# Nanobody substitutions against a Prevotella amnii AAA domain-containing protein

The target, an AAA domain-containing protein from Prevotella amnii, is represented by this sequence: MLLTYQNIDGLTRTGVYISAILAGTLVAERLQTEQTLGLDVTANPKGMAVLHYDTEQSEAQLQENLGKTLRRAGVESVPQFYHSLYLASLSRKDRLKIIRESMALFHHRHGGIHLVVIDGIADLIL

The starting nanobody, numbered sequentially rather than by an antibody scheme, is: DVQLVESGGGLVQPGGSLRLSCAASESILSLNLLAWYRQGPGEQRELVAVIFNGDFTIYADSVKGRFTISRDNAKNMVYLLMSNLRPEDTAVYYCNRGSYDPWGQGTQVTVSS

Here is the predicted structure of the unmutated complex.
Amino acid sequence: MLLTYQNIDGLTRTGVYISAILAGTLVAERLQTEQTLGLDVTANPKGMAVLHYDTEQSEAQLQENLGKTLRRAGVESVPQFYHSLYLASLSRKDRLKIIRESMALFHHRHGGIHLVVIDGIADLIL
Amino acid sequence: DVQLVESGGGLVQPGGSLRLSCAASESILSLNLLAWYRQGPGEQRELVAVIFNGDFTIYADSVKGRFTISRDNAKNMVYLLMSNLRPEDTAVYYCNRGSYDPWGQGTQVTVSS
Repeated sequence: MLLTYQNIDGLTRTGVYISAILAGTLVAERLQTEQTLGLDVTANPKGMAVLHYDTEQSEAQLQENLGKTLRRAGVESVPQFYHSLYLASLSRKDRLKIIRESMALFHHRHGGIHLVVIDGIADLIL
Repeated sequence: DVQLVESGGGLVQPGGSLRLSCAASESILSLNLLAWYRQGPGEQRELVAVIFNGDFTIYADSVKGRFTISRDNAKNMVYLLMSNLRPEDTAVYYCNRGSYDPWGQGTQVTVSS
């Protein structure tokens, strides 16, 4: 069966699901599944780090996507445990260094890591 | 769009200190990160230091313990305090927000006895 992509609020199909997963991790109580596109997302009552690394999108697209994620989660501001880093202008070596060191830093600061999203993983592996 | 202008470079002897400045045309409070890069003669541009929103910093291994990145949100400034300078620190230093925006002119630092 062939699935076609649809843009919803300027997001790609994959990006819409990532936004739904992120939204569910920003709250202490589990969201209703209709708020998260039918996904059962584990809530984050301990406020452990939620890290989003992106190597492909512009800063403007990331800010727009963040706004949509907050609306989906029903929160008005970015939680202090959420960190979104755009790394598009950096070399592969520098991206890996920043990811490794920032993961260690935020694990320590927030008492653990709840979720890591790496958008553009292929640019790191190859 | 945010424009970043580097300044404060110069000629300095080994073991000396310099403070580089990066002036932003708009508030830096909305920026996810700000970074200093450098490019030595015949070399590729490399990351020197990053400051994230808040008080988190990351340094290249070659400058750790000698360089300090900081920011002044009220003045829209980012600084790089360089101490115990070595000849291998000779480079053009650039400030960038880690976006697709073009690089500035940079500021030349020359460490020579």

All structures and binding outcomes here are computed, not measured.

Step 1. The substitution is serine 99 to tyrosine, in the nanobody's CDR3, where the serine packs against target Tyr86. The variant's predicted binding is stronger than the starting design's, so it becomes the incumbent, the best design so far. Tyr99 forms a backbone-to-backbone hydrogen bond with target Ser89, and binder Arg97 and Tyr100 also gain bonds to that residue. Since the new bond does not use the ring, the benefit probably comes from how the loop settles.

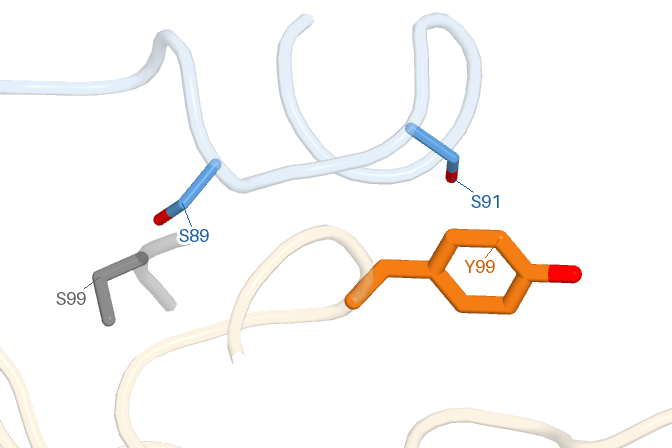
Serine 99 to tyrosine near target Ser89 and Ser91, with the old binder laid onto the new pose; old side chains are gray, new ones orange and target residues blue. These views use one predicted model apiece and draw its polar contacts as dashes; the text goes by what most predictions agree on, which may be fewer bonds.

Step 2. Leucine 33 to lysine alters a CDR1 residue that rests on target Leu90. The modeled complex suggests tighter binding, and the substitution is kept. Lys33 still packs on Leu90, adds target Tyr86, and hydrogen-bonds to the backbone of Tyr86 and Ala88. Lysine likely suits this spot because its hydrocarbon stem preserves the packing while its amine reaches backbone carbonyls.

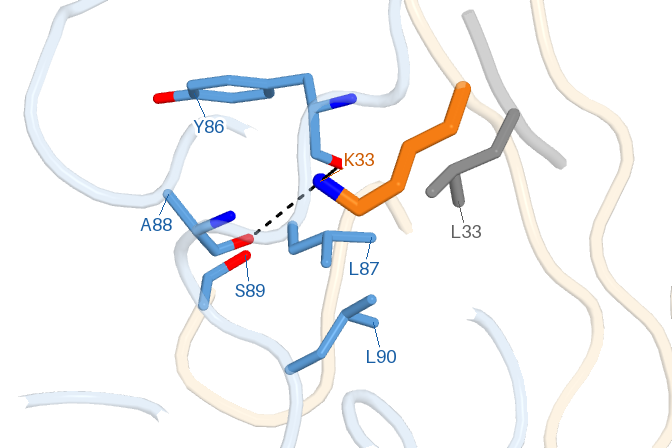
Leucine 33 to lysine beside target residues Tyr86 through Leu90.

Step 3. Asparagine 32 to glutamate in CDR1 comes with three CDR2 substitutions: asparagine 53 to arginine, glycine 54 to asparagine and isoleucine 58 to valine. On the target, Asn32 contacts Glu59, Ser84 and Tyr86, and Ile58 packs on Lys97, Ile98 and Glu101; the other two have no steady partner. Predicted binding is stronger, and all four are carried forward. Glu32 gives up the bonds to the Ser84 and Tyr86 backbone but reaches target Leu62, while Asn54 hydrogen-bonds to target His83. Arg53 only grazes target Gln63, and Val58 loses Glu101. The added contacts may explain the gain, but no single substitution can claim it.

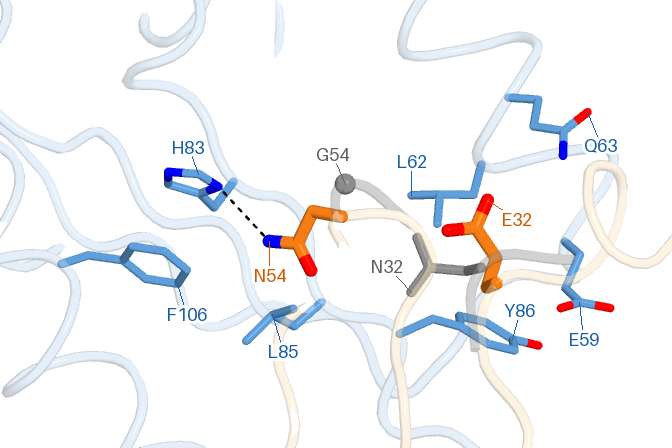
Asparagine 32 to glutamate and glycine 54 to asparagine, with target Glu59, Leu62, Gln63, His83 and Tyr86.

Step 4. The substitutions are leucine 31 to phenylalanine in CDR1, and tyrosine 100 to glutamate and aspartate 101 to lysine in CDR3. Leu31 brushes target Glu59, while Tyr100 and Asp101 both hydrogen-bond to target Ser89. This variant is predicted to be a stronger binder and becomes the incumbent. Glu100 bonds to Ser89, Lys101 has no steady contact, Phe31 stays marginal, and binder Glu32 gains packing on target Gln63. These small shifts do not clearly explain the improvement.

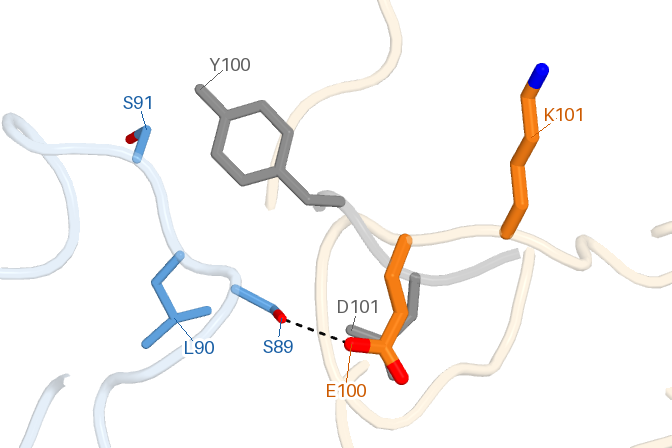
Tyrosine 100 to glutamate and aspartate 101 to lysine, near target Ser89, Leu90 and Ser91.

Step 5. Phenylalanine 52 to leucine changes a CDR2 ring that lies against target Leu85, Leu87 and Ile98. The substitution greatly hurts predicted binding and is dropped. Leu52 reaches only Leu85. Hydrophobicity alone seems insufficient here, probably because it takes a broad ring to span all three side chains.

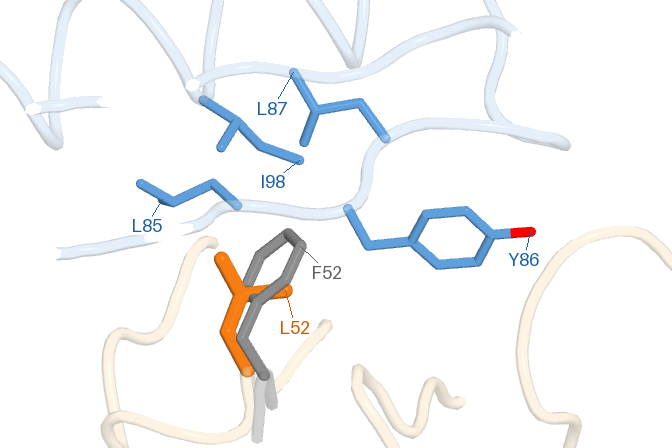
Phenylalanine 52 to leucine among target Leu85, Tyr86, Leu87 and Ile98.

Step 6. Tyrosine 59 to asparagine replaces a CDR2 residue in only glancing contact with target Lys97. The variant should bind about as well as the incumbent, which stays. Asn59 is just as peripheral, so this side chain probably contributes little. Elsewhere, binder Lys64 loses its salt bridge to target Glu101 and binder Val50 gains packing on target Ile98.

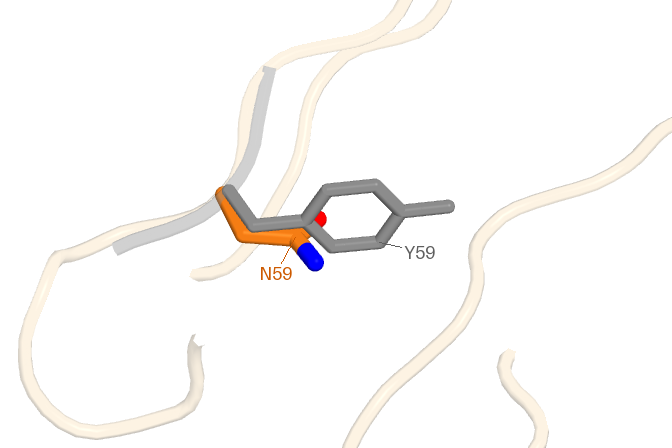
Tyrosine 59 to asparagine, with no target residue close enough to draw.

Step 7. This step combines glutamate 32 to asparagine, lysine 33 to leucine, asparagine 54 to glutamate and phenylalanine 56 to leucine. On the target, Glu32 contacts Glu59, Leu62, Gln63 and Tyr86; Lys33 holds Ala88 and Leu90; and Asn54 bonds to His83. Phe56, in CDR2, covers target Leu85 and the helix residues Glu101, Ser102, Leu105 and Phe106. Predicted binding is far weaker than the incumbent's, and the set is discarded. Glu54 keeps its bond, but Asn32 retains only Tyr86, Leu33 only Leu90, and Leu56 only Leu85. Any of these losses could contribute.

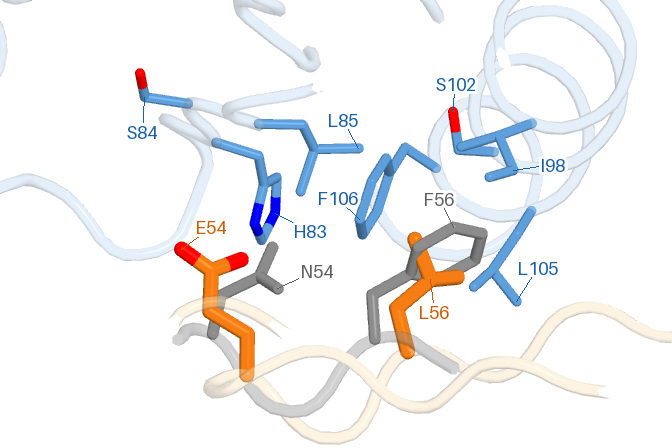
Phenylalanine 56 to leucine and asparagine 54 to glutamate, with target His83, Leu85, Ser102, Leu105 and Phe106.

Step 8. The substitutions are serine 30 to asparagine, arginine 53 to asparagine and glycine 98 to phenylalanine, one in each CDR. The backbone of Ser30 bonds to target Gln63, which Arg53 grazes, and Gly98 skims target Ser89. The model suggests much looser binding, so the incumbent stands. The nanobody shifts on the target: Phe98 packs on Ser89, Asn30 loses the bond, and Asn53 has no steady partner. A ring in place of glycine may force the shift, though it is not tested alone.

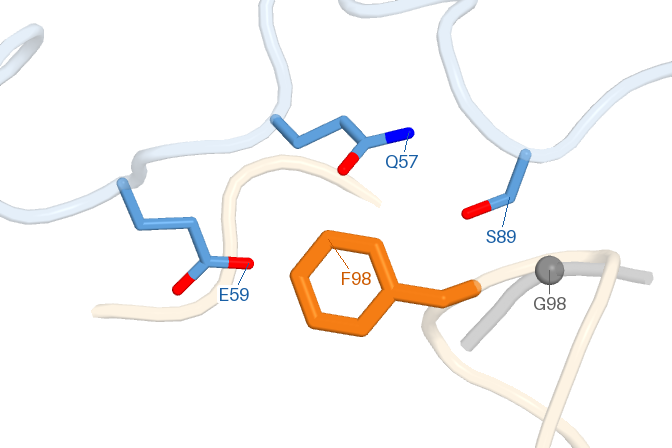
Glycine 98 to phenylalanine near target Gln57, Glu59 and Ser89.

Step 9. Arginine 97 to glutamate reverses the charge of a CDR3 residue that forms a salt bridge with target Glu59. Computed binding is weaker, and the arginine stays. Glu97 now sits near a like charge, and binder Ser30 and Glu32 lose contacts with target Gln63. Losing the bridge probably loosens this side of the interface.

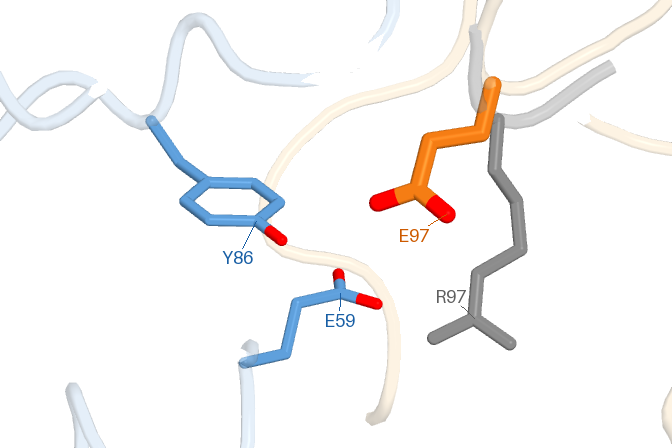
Arginine 97 to glutamate, with target Glu59 and Tyr86.

Step 10. Glutamate 32 to methionine changes the CDR1 residue that packs on target Glu59, Leu62, Gln63 and Tyr86 and hydrogen-bonds to Glu59 and Gln63. The variant is predicted to be a weaker binder and is set aside. Met32 keeps the backbone bond to Glu59 but loses the Gln63 bond and the Leu62 contact. Glutamate's polar tip, and not just its length, appears to matter.

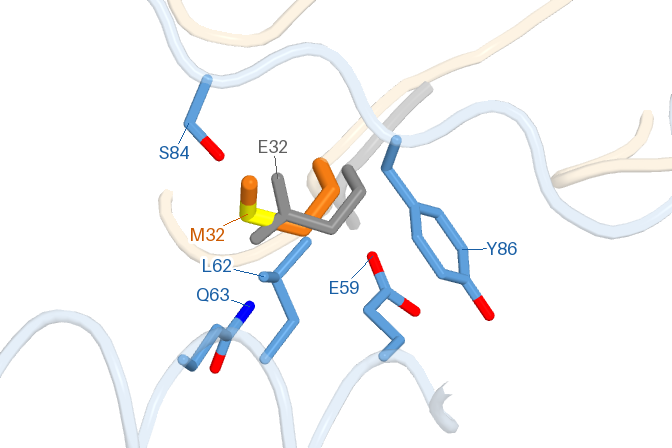
Glutamate 32 to methionine among target Glu59, Leu62, Gln63, Ser84 and Tyr86.

Step 11. Serine 30 to tryptophan enlarges the CDR1 residue whose backbone bonds to target Gln63. This neither helps nor hurts predicted binding appreciably, and the incumbent remains. Trp30 makes the same bond and nothing more. A backbone contact can survive a very different side chain, which likely explains the tolerance.

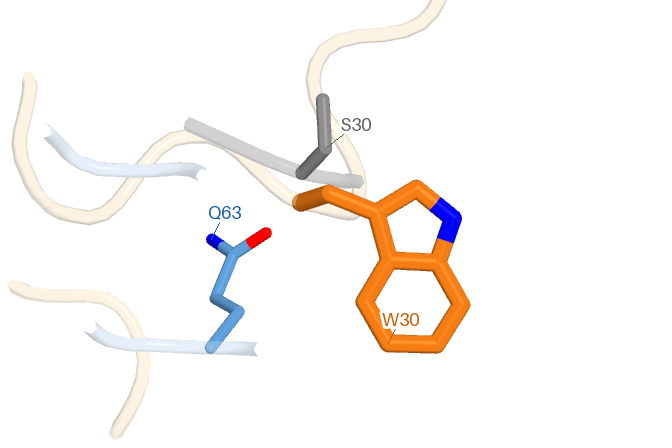
Serine 30 to tryptophan beside target Gln63.

Step 12. Phenylalanine 56 to histidine swaps the CDR2 ring that covers target Leu85, Glu101, Ser102, Leu105 and Phe106. The variant should bind far less tightly and is not kept. No reliable pose emerges, so new contacts cannot be read. A smaller, more polar ring is plausibly a poor match for this largely hydrophobic patch.

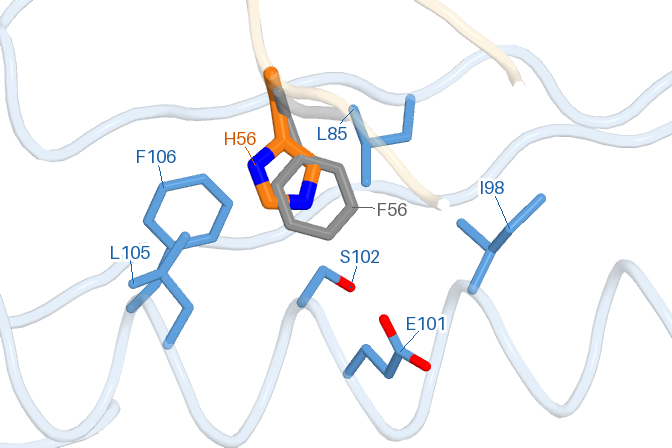
Phenylalanine 56 to histidine, laid onto the incumbent's pose, with target Leu85, Ile98, Glu101, Ser102, Leu105 and Phe106.

Step 13. Serine 30 to asparagine, glutamate 32 to valine, lysine 33 to glutamate and asparagine 54 to phenylalanine are made together. Between them, the old residues hydrogen-bond to target Glu59, Gln63, His83 and Ala88. Predicted binding is far weaker, and none is adopted. The model cannot place this variant with confidence. Glutamate cannot donate to a backbone carbonyl as lysine can, and valine and phenylalanine lack polar tips, so several bonds may fail at once.

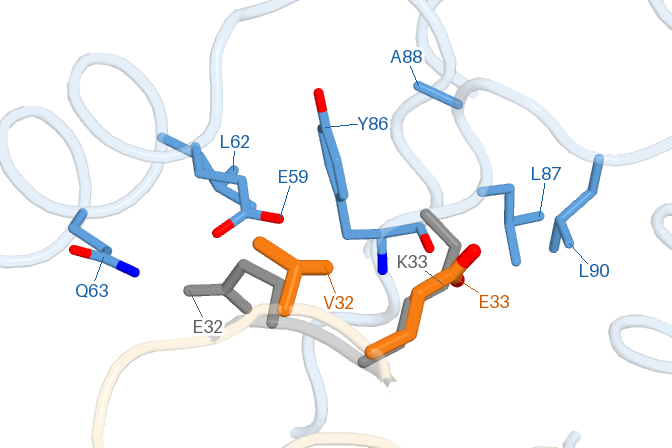
Glutamate 32 to valine and lysine 33 to glutamate, laid onto the incumbent's pose, with target Glu59, Leu62, Gln63, Tyr86, Ala88 and Leu90.

Step 14. The substitutions are glutamate 32 to glutamine, lysine 33 to tryptophan and asparagine 54 to glutamine, at residues that bond to target Gln63, Ala88 and His83 respectively. The modeled complex points to much looser binding, leaving the incumbent in place. Gln32 trades Leu62 and Gln63 for target residues Ser84 through Tyr86, Trp33 bonds to the Tyr86 backbone instead of Ala88, and Gln54 loses the His83 bond. Binder Ser30 and Glu100 also lose their bonds. The new contacts apparently fail to compensate.

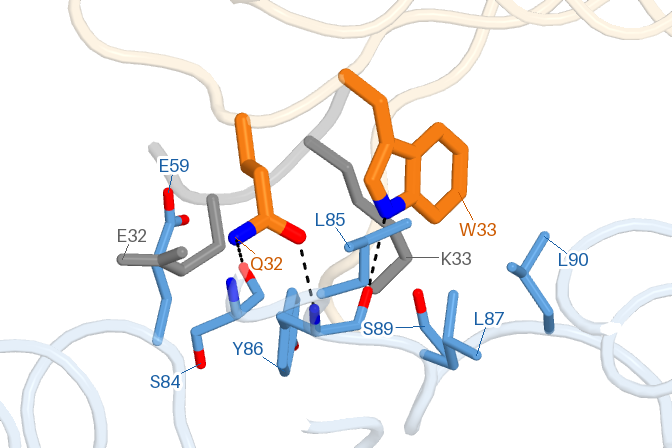
Glutamate 32 to glutamine and lysine 33 to tryptophan, with target Glu59, Ser84, Leu85, Tyr86 and Leu90.

Step 15. Phenylalanine 52 to tyrosine and phenylalanine 56 to aspartate accompany glycine 98 to alanine. The two rings cover the target surface around Leu85, and Gly98 lightly touches target Ser89. Computed binding is far weaker, with no dependable pose, and the set is dropped. A charge at binder position 56 is a plausible cause given step 12, but the other substitutions may share the blame.

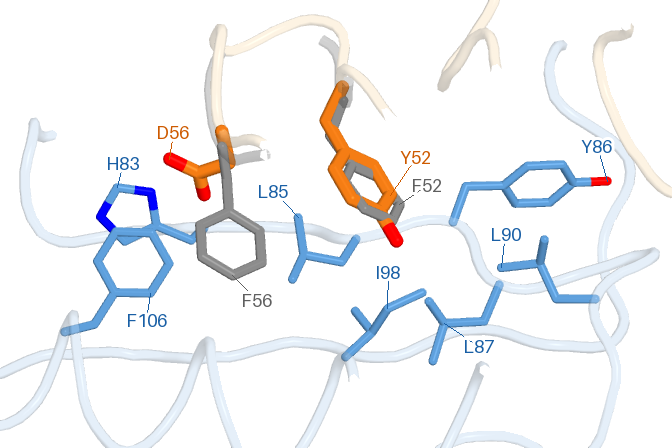
Phenylalanine 56 to aspartate and phenylalanine 52 to tyrosine, laid onto the incumbent's pose, with target Leu85, Leu87, Ile98 and Phe106.

Step 16. Phenylalanine 52 to asparagine puts a small amide in place of the CDR2 ring on target Leu85, Leu87 and Ile98. The variant is predicted to be a much weaker binder and is discarded. Its pose is too uncertain to yield contacts. Together with step 5, this suggests that the site needs both size and hydrophobicity.

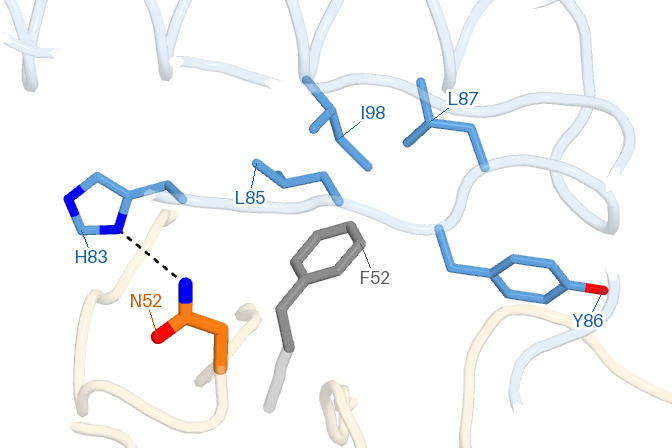
Phenylalanine 52 to asparagine near target His83, Leu85, Tyr86, Leu87 and Ile98.

Step 17. Arginine 97 to histidine alters the CDR3 partner in the salt bridge to target Glu59. This greatly hurts predicted binding, so the incumbent stays. His97, shorter and mostly uncharged, hardly reaches Glu59, and binder Tyr99 loses its backbone bond to target Ser89. Histidine fares worse than glutamate did, so charge repulsion cannot be the whole story; the shared problem is probably the missing bridge.

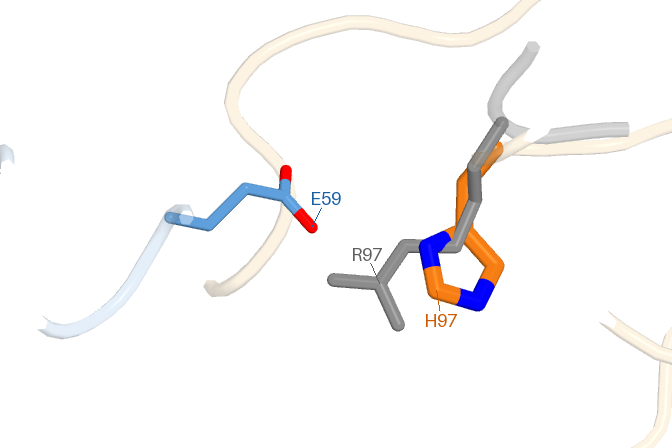
Arginine 97 to histidine beside target Glu59.

The best design overall is the incumbent from step 4, which carries the substitutions of steps 1 through 4. It has a confidently modeled interface and is predicted to bind far better than the start.

Its sequence is: DVQLVESGGGLVQPGGSLRLSCAASESILSFEKLAWYRQGPGEQRELVAVIFRNDFTVYADSVKGRFTISRDNAKNMVYLLMSNLRPEDTAVYYCNRGYEKPWGQGTQVTVSS

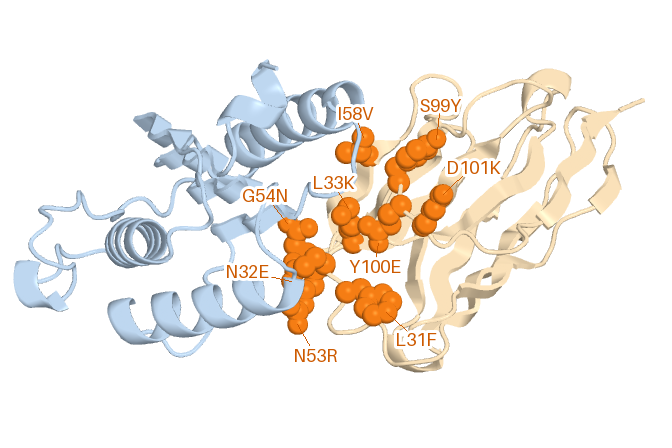
The final complex, with the target pale blue, the binder pale orange and side chains that differ from the start as orange spheres.

Against this target, the predictions favor large nonpolar rings at binder positions 52 and 56, covering the surface around target Leu85, Ile98, Leu105 and Phe106. Around that core they favor long, polar-tipped side chains: binder Arg97 for target Glu59, binder Lys33 for the target backbone at Ala88, and binder Glu32 for target Gln63. They also favor Tyr99 in a CDR3 that bonds to target Ser89. Binder Asn54 and Glu100 add hydrogen bonds, but neither is tested alone.

Binder positions 30 and 59 each tolerate a very different side chain without a predicted gain. The changes to avoid are smaller or polar residues at binder positions 52 and 56, loss of the salt bridge at 97, a nonpolar residue at 32 and, less certainly, bulk at 98.